User: The target is UPF0223 protein SAS1032 from Staphylococcus aureus.

Target sequence: MEYEYPIDLDWSNEEMISVINFFNHVEKYYESGVTAGDFMGAYKRFKEIVPAKAEEKQIFNTFEKSSGYNSYKAVQDVKTHSEEQRVTAKK

Starting minibinder sequence: SLEALKAELDGLIREMAKYEPRFAQALVQINDLQKRRTGSEEEAVKMVISLAKDAVPFYKAEAEKKAAKNNQ

The predicted pose of the binder on its target:
Amino acid sequence: MEYEYPIDLDWSNEEMISVINFFNHVEKYYESGVTAGDFMGAYKRFKEIVPAKAEEKQIFNTFEKSSGYNSYKAVQDVKTHSEEQRVTAKK
Amino acid sequence: SLEALKAELDGLIREMAKYEPRFAQALVQINDLQKRRTGSEEEAVKMVISLAKDAVPFYKAEAEKKAAKNNQ
Repeated sequence: MEYEYPIDLDWSNEEMISVINFFNHVEKYYESGVTAGDFMGAYKRFKEIVPAKAEEKQIFNTFEKSSGYNSYKAVQDVKTHSEEQRVTAKK
Repeated sequence: SLEALKAELDGLIREMAKYEPRFAQALVQINDLQKRRTGSEEEAVKMVISLAKDAVPFYKAEAEKKAAKNNQ
């Protein structure tokens, strides 16, 4: 299934890279797994660009509509692990 | 020329895919978005080449860090 990233064309190159990289980590969390430290590092960079919770929620909802992946749930799950742990979305 | 710019972008997308194919897909999406916003295929391709030139070194460095970590 094809999905699109929630792009703001007013972002700088570095900002676009950081935001898309975070969503690449969300994709990997659901598809193959991530190292918790790597994921949380990507999320920290994302939050530097999108510090407001309301804007974060809108962007996460946009990506979920496109991909089916819940970025908020991914962040909350990964937060509960030590940075060296590998984490995958599971039921 | 537009043909030369497109060839350059295609090469960068292939290089990007060596390190992170998900971002290579994002470059295609962004090219389409920029084309719609600017109304110019040439302007869009130039902007995406600039982005790809920034992104390839970033993901290459990440891949090298991972390889070094695995060798320890």

The structures and binding effects here are model predictions, so experiments might show something different.

Evaluate the effect of Q29F on the binder's affinity for the target.

Expert: Predicted affinity decreases. Gln29, on the binder's second helix, rests against target Glu4 and Tyr5 and hydrogen bonds to the Tyr5 backbone. Phenylalanine keeps the packing, but its ring cannot supply that bond, which probably explains the loss. The starting design remains the incumbent.

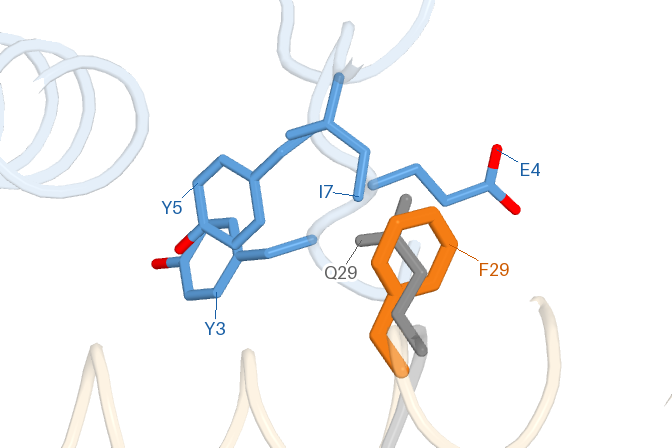
Q29F near target Tyr3, Glu4, Tyr5 and Ile7, with the old side chain gray, the new one orange and target residues blue. Here and below, any dashes link polar atoms that lie close in one sampled model; the discussion ignores those that don't recur across predictions.

User: Is the interaction likely to be reinforced by F58Y?

Expert: No, it is predicted to be slightly undermined. Phe58, on the binder's third helix, lies against target Ile17 and Asn21, whereas tyrosine touches only Ile17. The added hydroxyl finds no steady partner and may shift the ring.

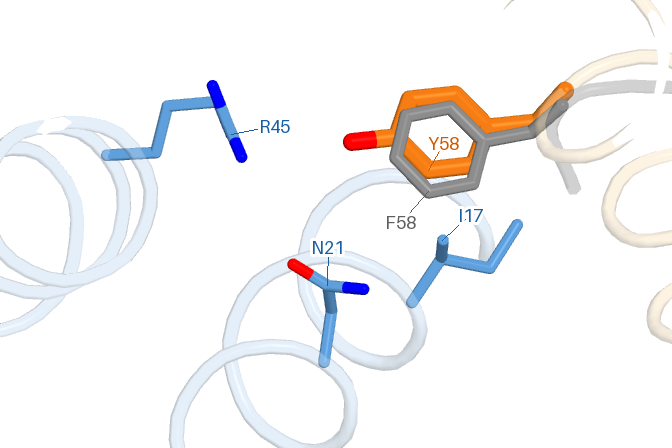
F58Y beside target Ile17, Asn21 and Arg45.

User: Say whether R22L raises binding.

Expert: It doesn't; it lowers predicted binding. Binder Arg22, on helix 2, stretches along target Asn24, Glu27 and Lys28 and forms salt bridges with Glu27 and Glu31. Leucine touches target Tyr3 and Glu27 but has no polar group to offer the acids. That loss apparently outweighs any relief from removing a positive charge beside Lys28.

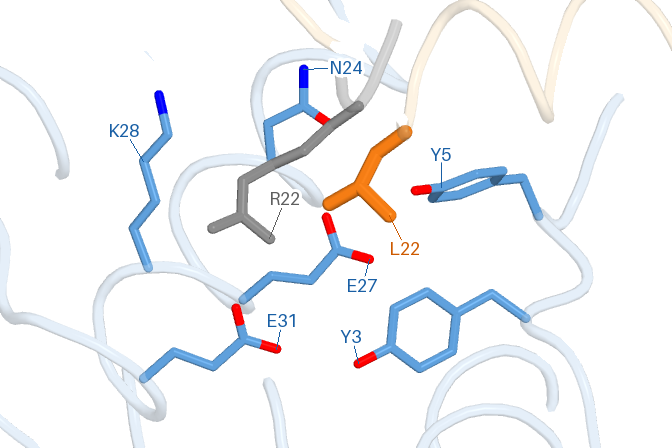
R22L among target Tyr3, Asn24, Glu27, Lys28 and Glu31.

User: Could L51Y give the binder a tighter hold?

Expert: No, the modelled hold is far looser. Binder Leu51, on helix 3, nestles against target Asn13, Met16 and Ile17. Tyrosine loses Ile17, and binder Gln29 stops packing against target Tyr5. The larger, more polar ring may fit this greasy patch poorly enough to disturb the wider interface.

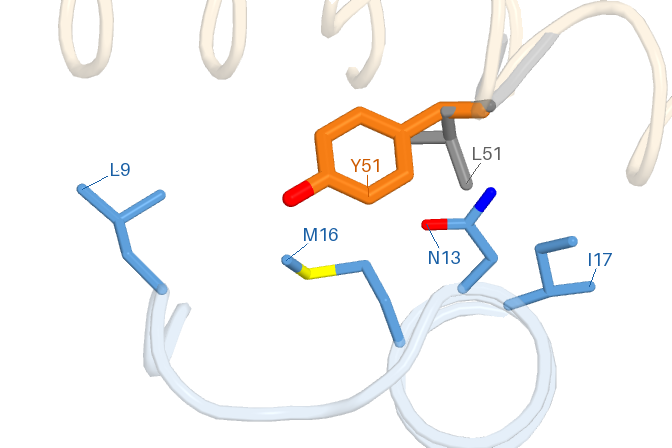
L51Y with target Leu9, Asn13, Met16 and Ile17.

User: Verdict on K69R?

Expert: Beneficial, by prediction. Binder Lys69, near the end of helix 3, has no steady partner on the target, while arginine forms a salt bridge with target Asp38. Its longer reach and broad charged tip plausibly make that pairing easier. Binder Ile30 also picks up target Met16. This mutant becomes the incumbent.

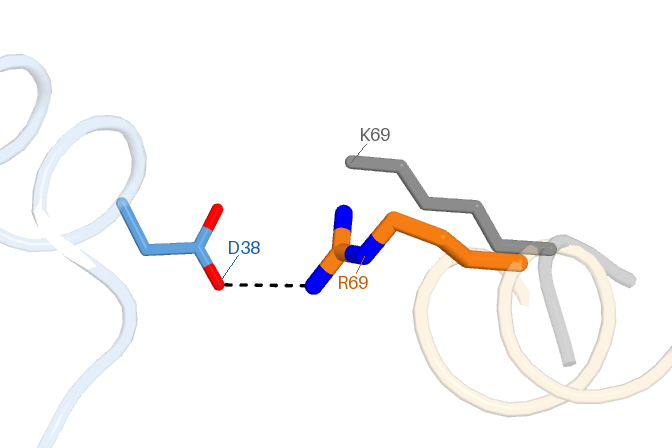
K69R next to target Asp38.

User: How does R22H affect affinity?

Expert: There is no discernible effect on predicted affinity. Histidine gives up arginine's salt bridges but sits against target Tyr3 and Glu27 and hydrogen bonds to Glu31. Set beside leucine, this suggests that a polar link to Glu31 matters more than a full positive charge. The incumbent keeps Arg22.

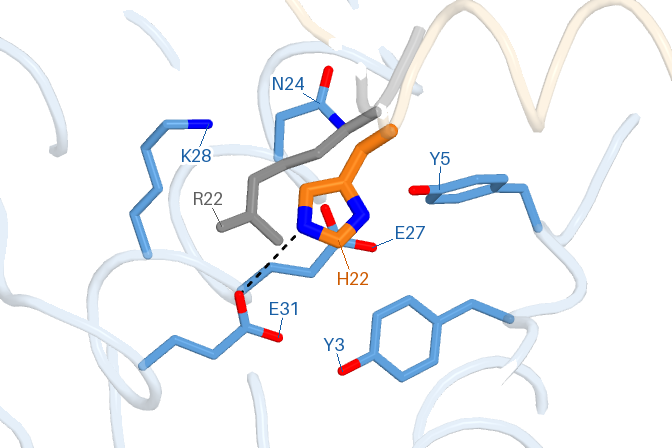
R22H among target Tyr3, Glu27, Lys28 and Glu31.

User: Is R22V likely to reinforce the interaction?

Expert: No, the prediction has it severely undermined. Valine touches only target Tyr5, abandoning all of arginine's partners, and binder Tyr59 loses its hydrogen bond to target Asn21. Valine is short, nonpolar and poorly suited to helices, which together may explain so large a drop.

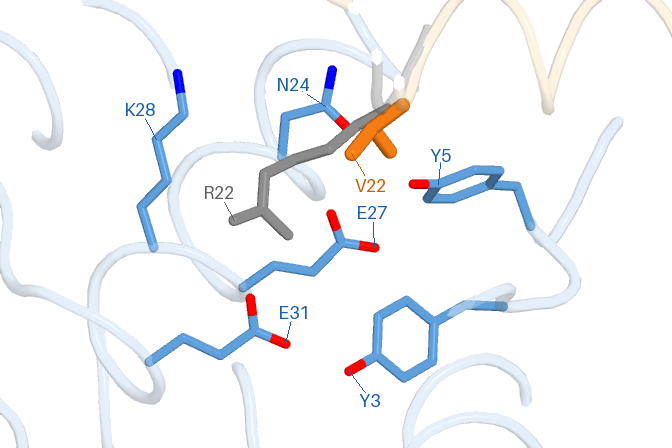
R22V with target Tyr5, Asn24, Glu27 and Glu31.

User: Say whether A7K/Q34Y/R69K raises binding.

Expert: It doesn't; computed binding falls. Binder position 7, on helix 1, has no lasting target contact before or after. On helix 2, Tyr34 leans on target Leu9 as glutamine does. The restored Lys69 keeps the salt bridge to target Asp38 in this mutant, so a broken bridge cannot be blamed. Elsewhere, binder Arg22 loses packing against target Asn24 and Lys28, and binder Leu51 against target Met16. No single mutation can be assigned the loss, and none is kept.

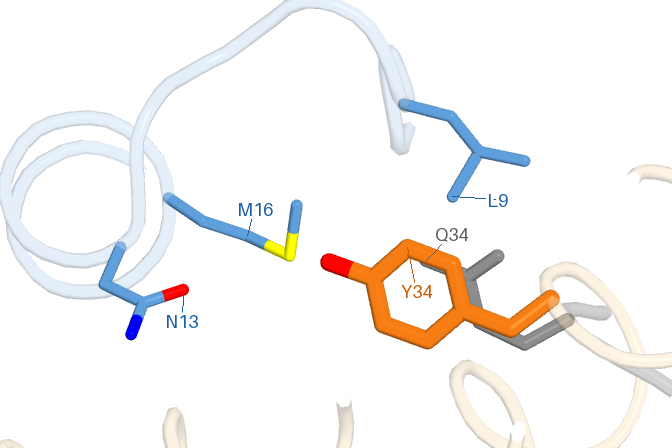
Q34Y near target Leu9, Asn13 and Met16.

User: Could R22Y tighten the hold on the target?

Expert: No, the predicted hold stays similar. Tyrosine covers much the same surface as arginine, along target Asn24, Glu27 and Lys28, and trades the salt bridges for a hydrogen bond to Glu31. Its backbone also bonds to target Tyr5. Again, a polar group that reaches Glu31 seems sufficient, but Arg22 stays.

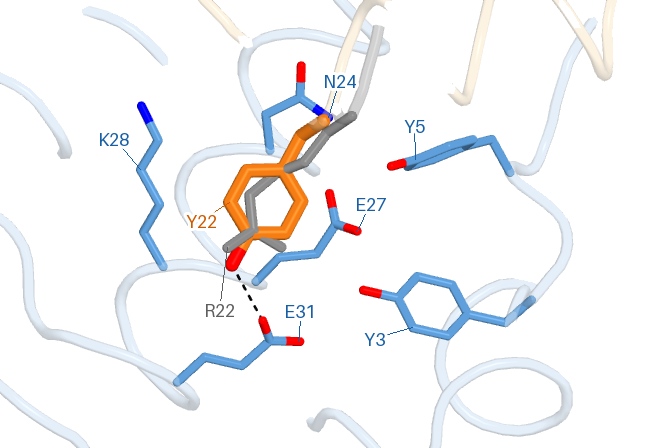
R22Y among target Tyr5, Asn24, Glu27, Lys28 and Glu31.

User: Verdict on F23M/Q34K/P57E?

Expert: Neutral in the predictions. On binder helix 2, Met23 meets target Ile17 and Ile20 just as phenylalanine does, and Lys34 preserves glutamine's contact with target Leu9. Binder position 57, on helix 3, makes no steady contact as either proline or glutamate. The mutations could each be neutral or could cancel out, and the incumbent is unchanged.

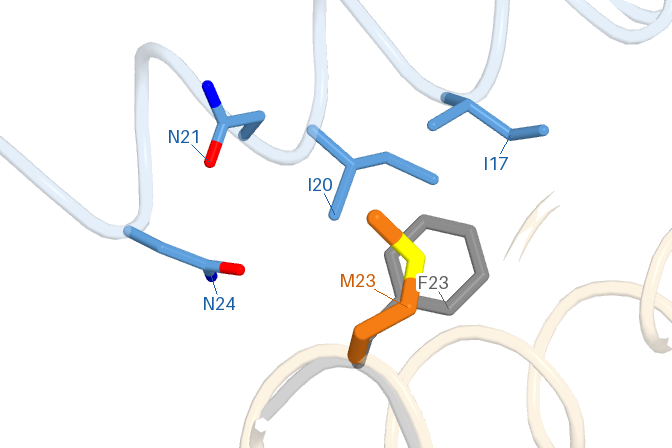
F23M with target Ile17, Ile20, Asn21 and Asn24.

User: Evaluate the effect of F23M alone on affinity.

Expert: Predicted affinity increases. Phenylalanine touches target Ile17 and Ile20, while methionine here touches only Ile20. Binder Tyr59 also moves its hydrogen bond from the side chain of target Asn21 to its backbone. These contacts do not readily explain the gain, though a flexible side chain may let the helices settle better. The comparison suggests that Q34K, P57E or both offset the benefit in the previous mutant. F23M joins K69R in the incumbent.

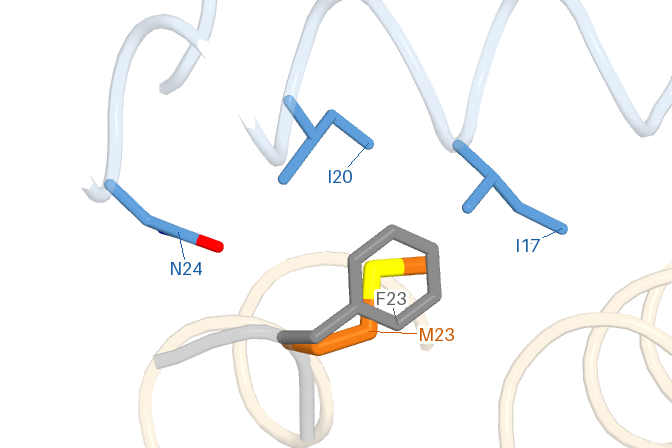
F23M beside target Ile17, Ile20 and Asn24.

User: Is the interaction likely to be reinforced by S1H?

Expert: No, it is expected to stay as is. Neither serine nor histidine engages the target from the binder's amino terminus. The small contact shifts elsewhere bring no net benefit, so Ser1 remains.

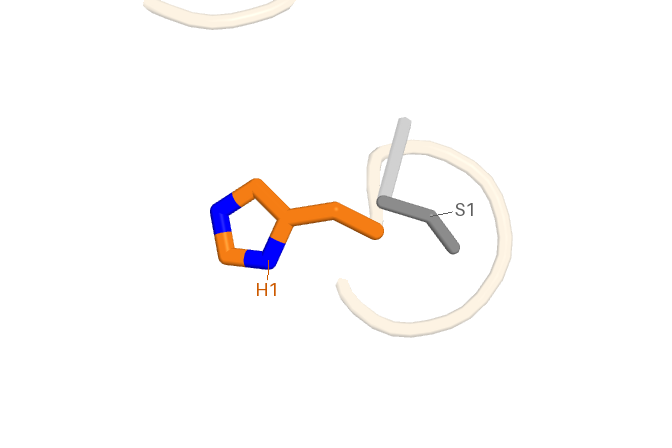
S1H, with no target residue near enough to be drawn.

User: Say whether E20W raises binding.

Expert: It doesn't; it probably lowers predicted binding. Glu20, in the binder loop before helix 2, touches target Asn24 and forms a salt bridge with target Lys28. Tryptophan finds no stable contact, so it seems to surrender a useful charge pair without its bulk adding anything.

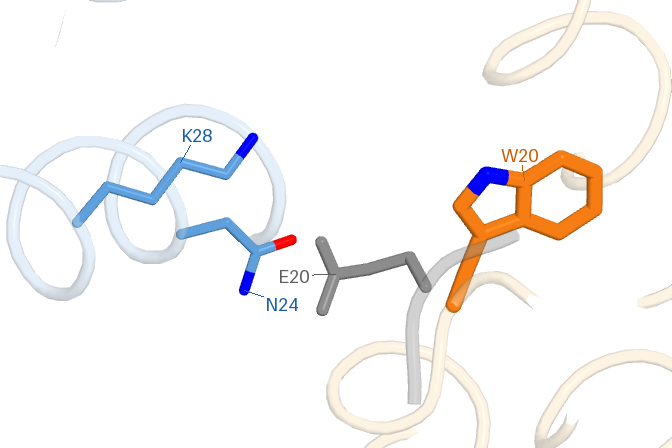
E20W near target Asn24 and Lys28.

User: Could Q25R/K65R/K66E give the binder a tighter hold?

Expert: Yes, a slightly tighter hold is predicted. Binder Gln25, on helix 2, only grazes target Met1. Arginine lies along target Glu2, Tyr3 and Tyr5, hydrogen bonds to Tyr5 and the Tyr3 backbone, and takes over the salt bridge to target Glu27 from binder Arg22.

On binder helix 3, position 65 still has no steady partner, while position 66 swaps one like-charge neighbor, target Lys28, for another, target Asp38. The contacts make Q25R a plausible contributor, but no mutant isolates it. All three mutations enter the incumbent.

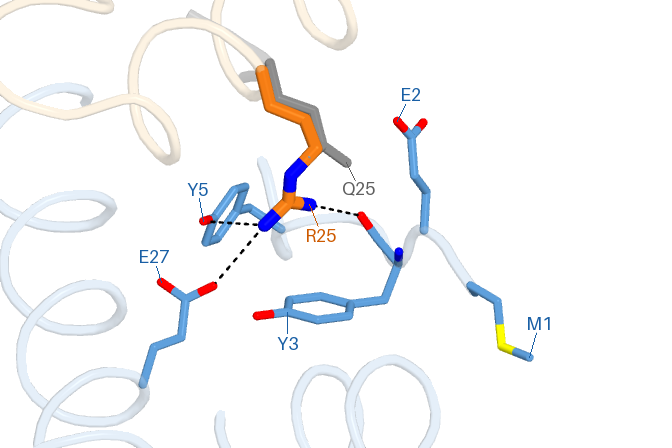
Q25R with target Met1, Glu2, Tyr3, Tyr5 and Glu27.

User: Verdict on Q29N/I30Y/R69E?

Expert: Detrimental, as modelled. On binder helix 2, the shorter Asn29 loses glutamine's bond to the target Tyr5 backbone and merely brushes Tyr3 and Glu4. Binder Tyr30 retains isoleucine's contacts with target Ile7 and Met16. Binder Glu69 forfeits arginine's hydrogen bond to target Thr35 and its salt bridge to Asp38, placing a negative charge beside that acid. Q29N and R69E both look costly, although the three effects cannot be separated. The incumbent stands.

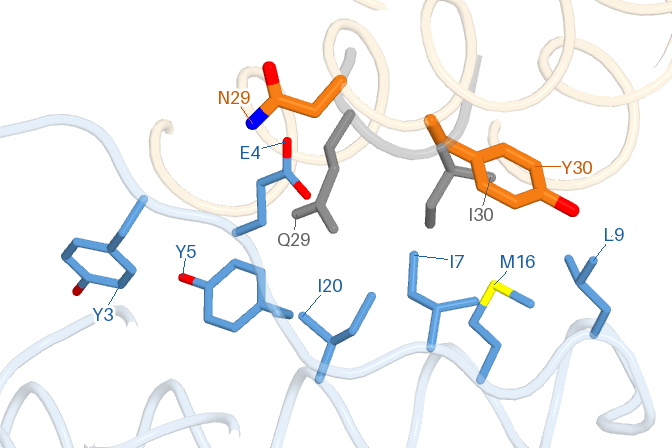
Q29N and I30Y near target Tyr3, Glu4, Tyr5, Ile7 and Met16.

User: Evaluate the effect of E62N on affinity.

Expert: Computed affinity shows no discernible change. Binder Glu62, on helix 3, hydrogen bonds to target Asn21, which the shorter asparagine hardly reaches. Meanwhile, binder Arg22 regains contact with target Asn24 and its salt bridge to Glu27. Either the lost bond is worth little or these gains compensate. Glu62 is retained.

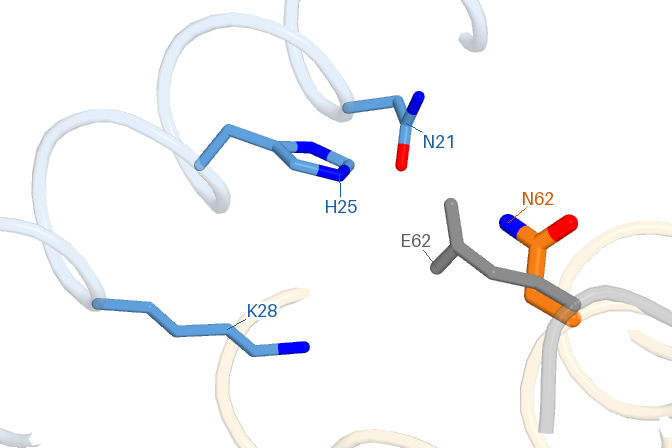
E62N beside target Asn21, His25 and Lys28.

User: Which design ranks highest overall?

Expert: The incumbent carrying F23M/Q25R/K65R/K66E/K69R. It is predicted to bind far better than the starting design, and its interface is modelled with confidence.

Its sequence: SLEALKAELDGLIREMAKYEPRMARALVQINDLQKRRTGSEEEAVKMVISLAKDAVPFYKAEAEREAARNNQ

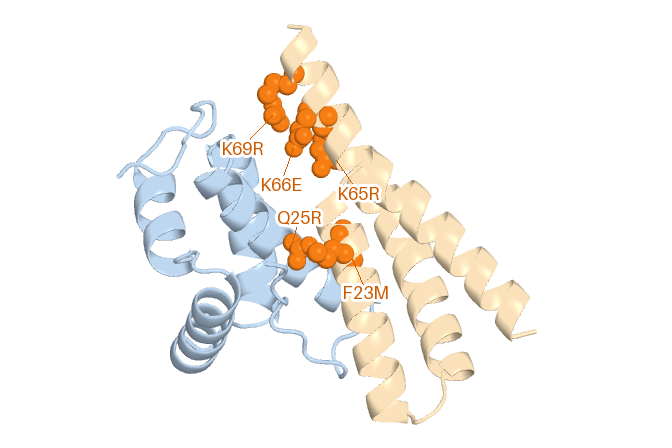
The final complex, with the target pale blue, the binder pale orange and side chains that differ from the start as orange spheres.

User: What does this target want from a binder?

Expert: The predictions favor a closely fitted hydrophobic center, supplied by binder helices 2 and 3. Binder Met23 and Ala26 cover target Ile20; binder Leu51, Ala55 and Phe58 cover target Ile17; and binder Ile30 and Leu33 meet target Ile7. Methionine ranks above phenylalanine at 23, while tyrosine is far worse than leucine at 51 and slightly worse than phenylalanine at 58.

Around that center, they favor polar side chains long enough to reach their partners. Binder position 22 appears to need a link to target Glu31, which arginine, histidine and tyrosine all provide. Glutamine at 29 suits the target Tyr5 backbone, arginine at 69 suits target Asp38, and glutamate at 20 probably helps by pairing with target Lys28. Arginine at 25 engages the target's amino-terminal loop and Glu27, though its support comes only from a slightly improved triple mutant. Binder Arg37 pairs with target Asp10, and binder Ser50 and Asp54 bond to target Asn13, but no mutant tests their value.

The predictions argue against leucine or valine at binder position 22, tyrosine at 51, and aromatic rings that displace polar contacts at 29 and probably 20. Shortening Gln29 or putting an acid at 69 also looks unfavorable, though that evidence comes from a combined mutant.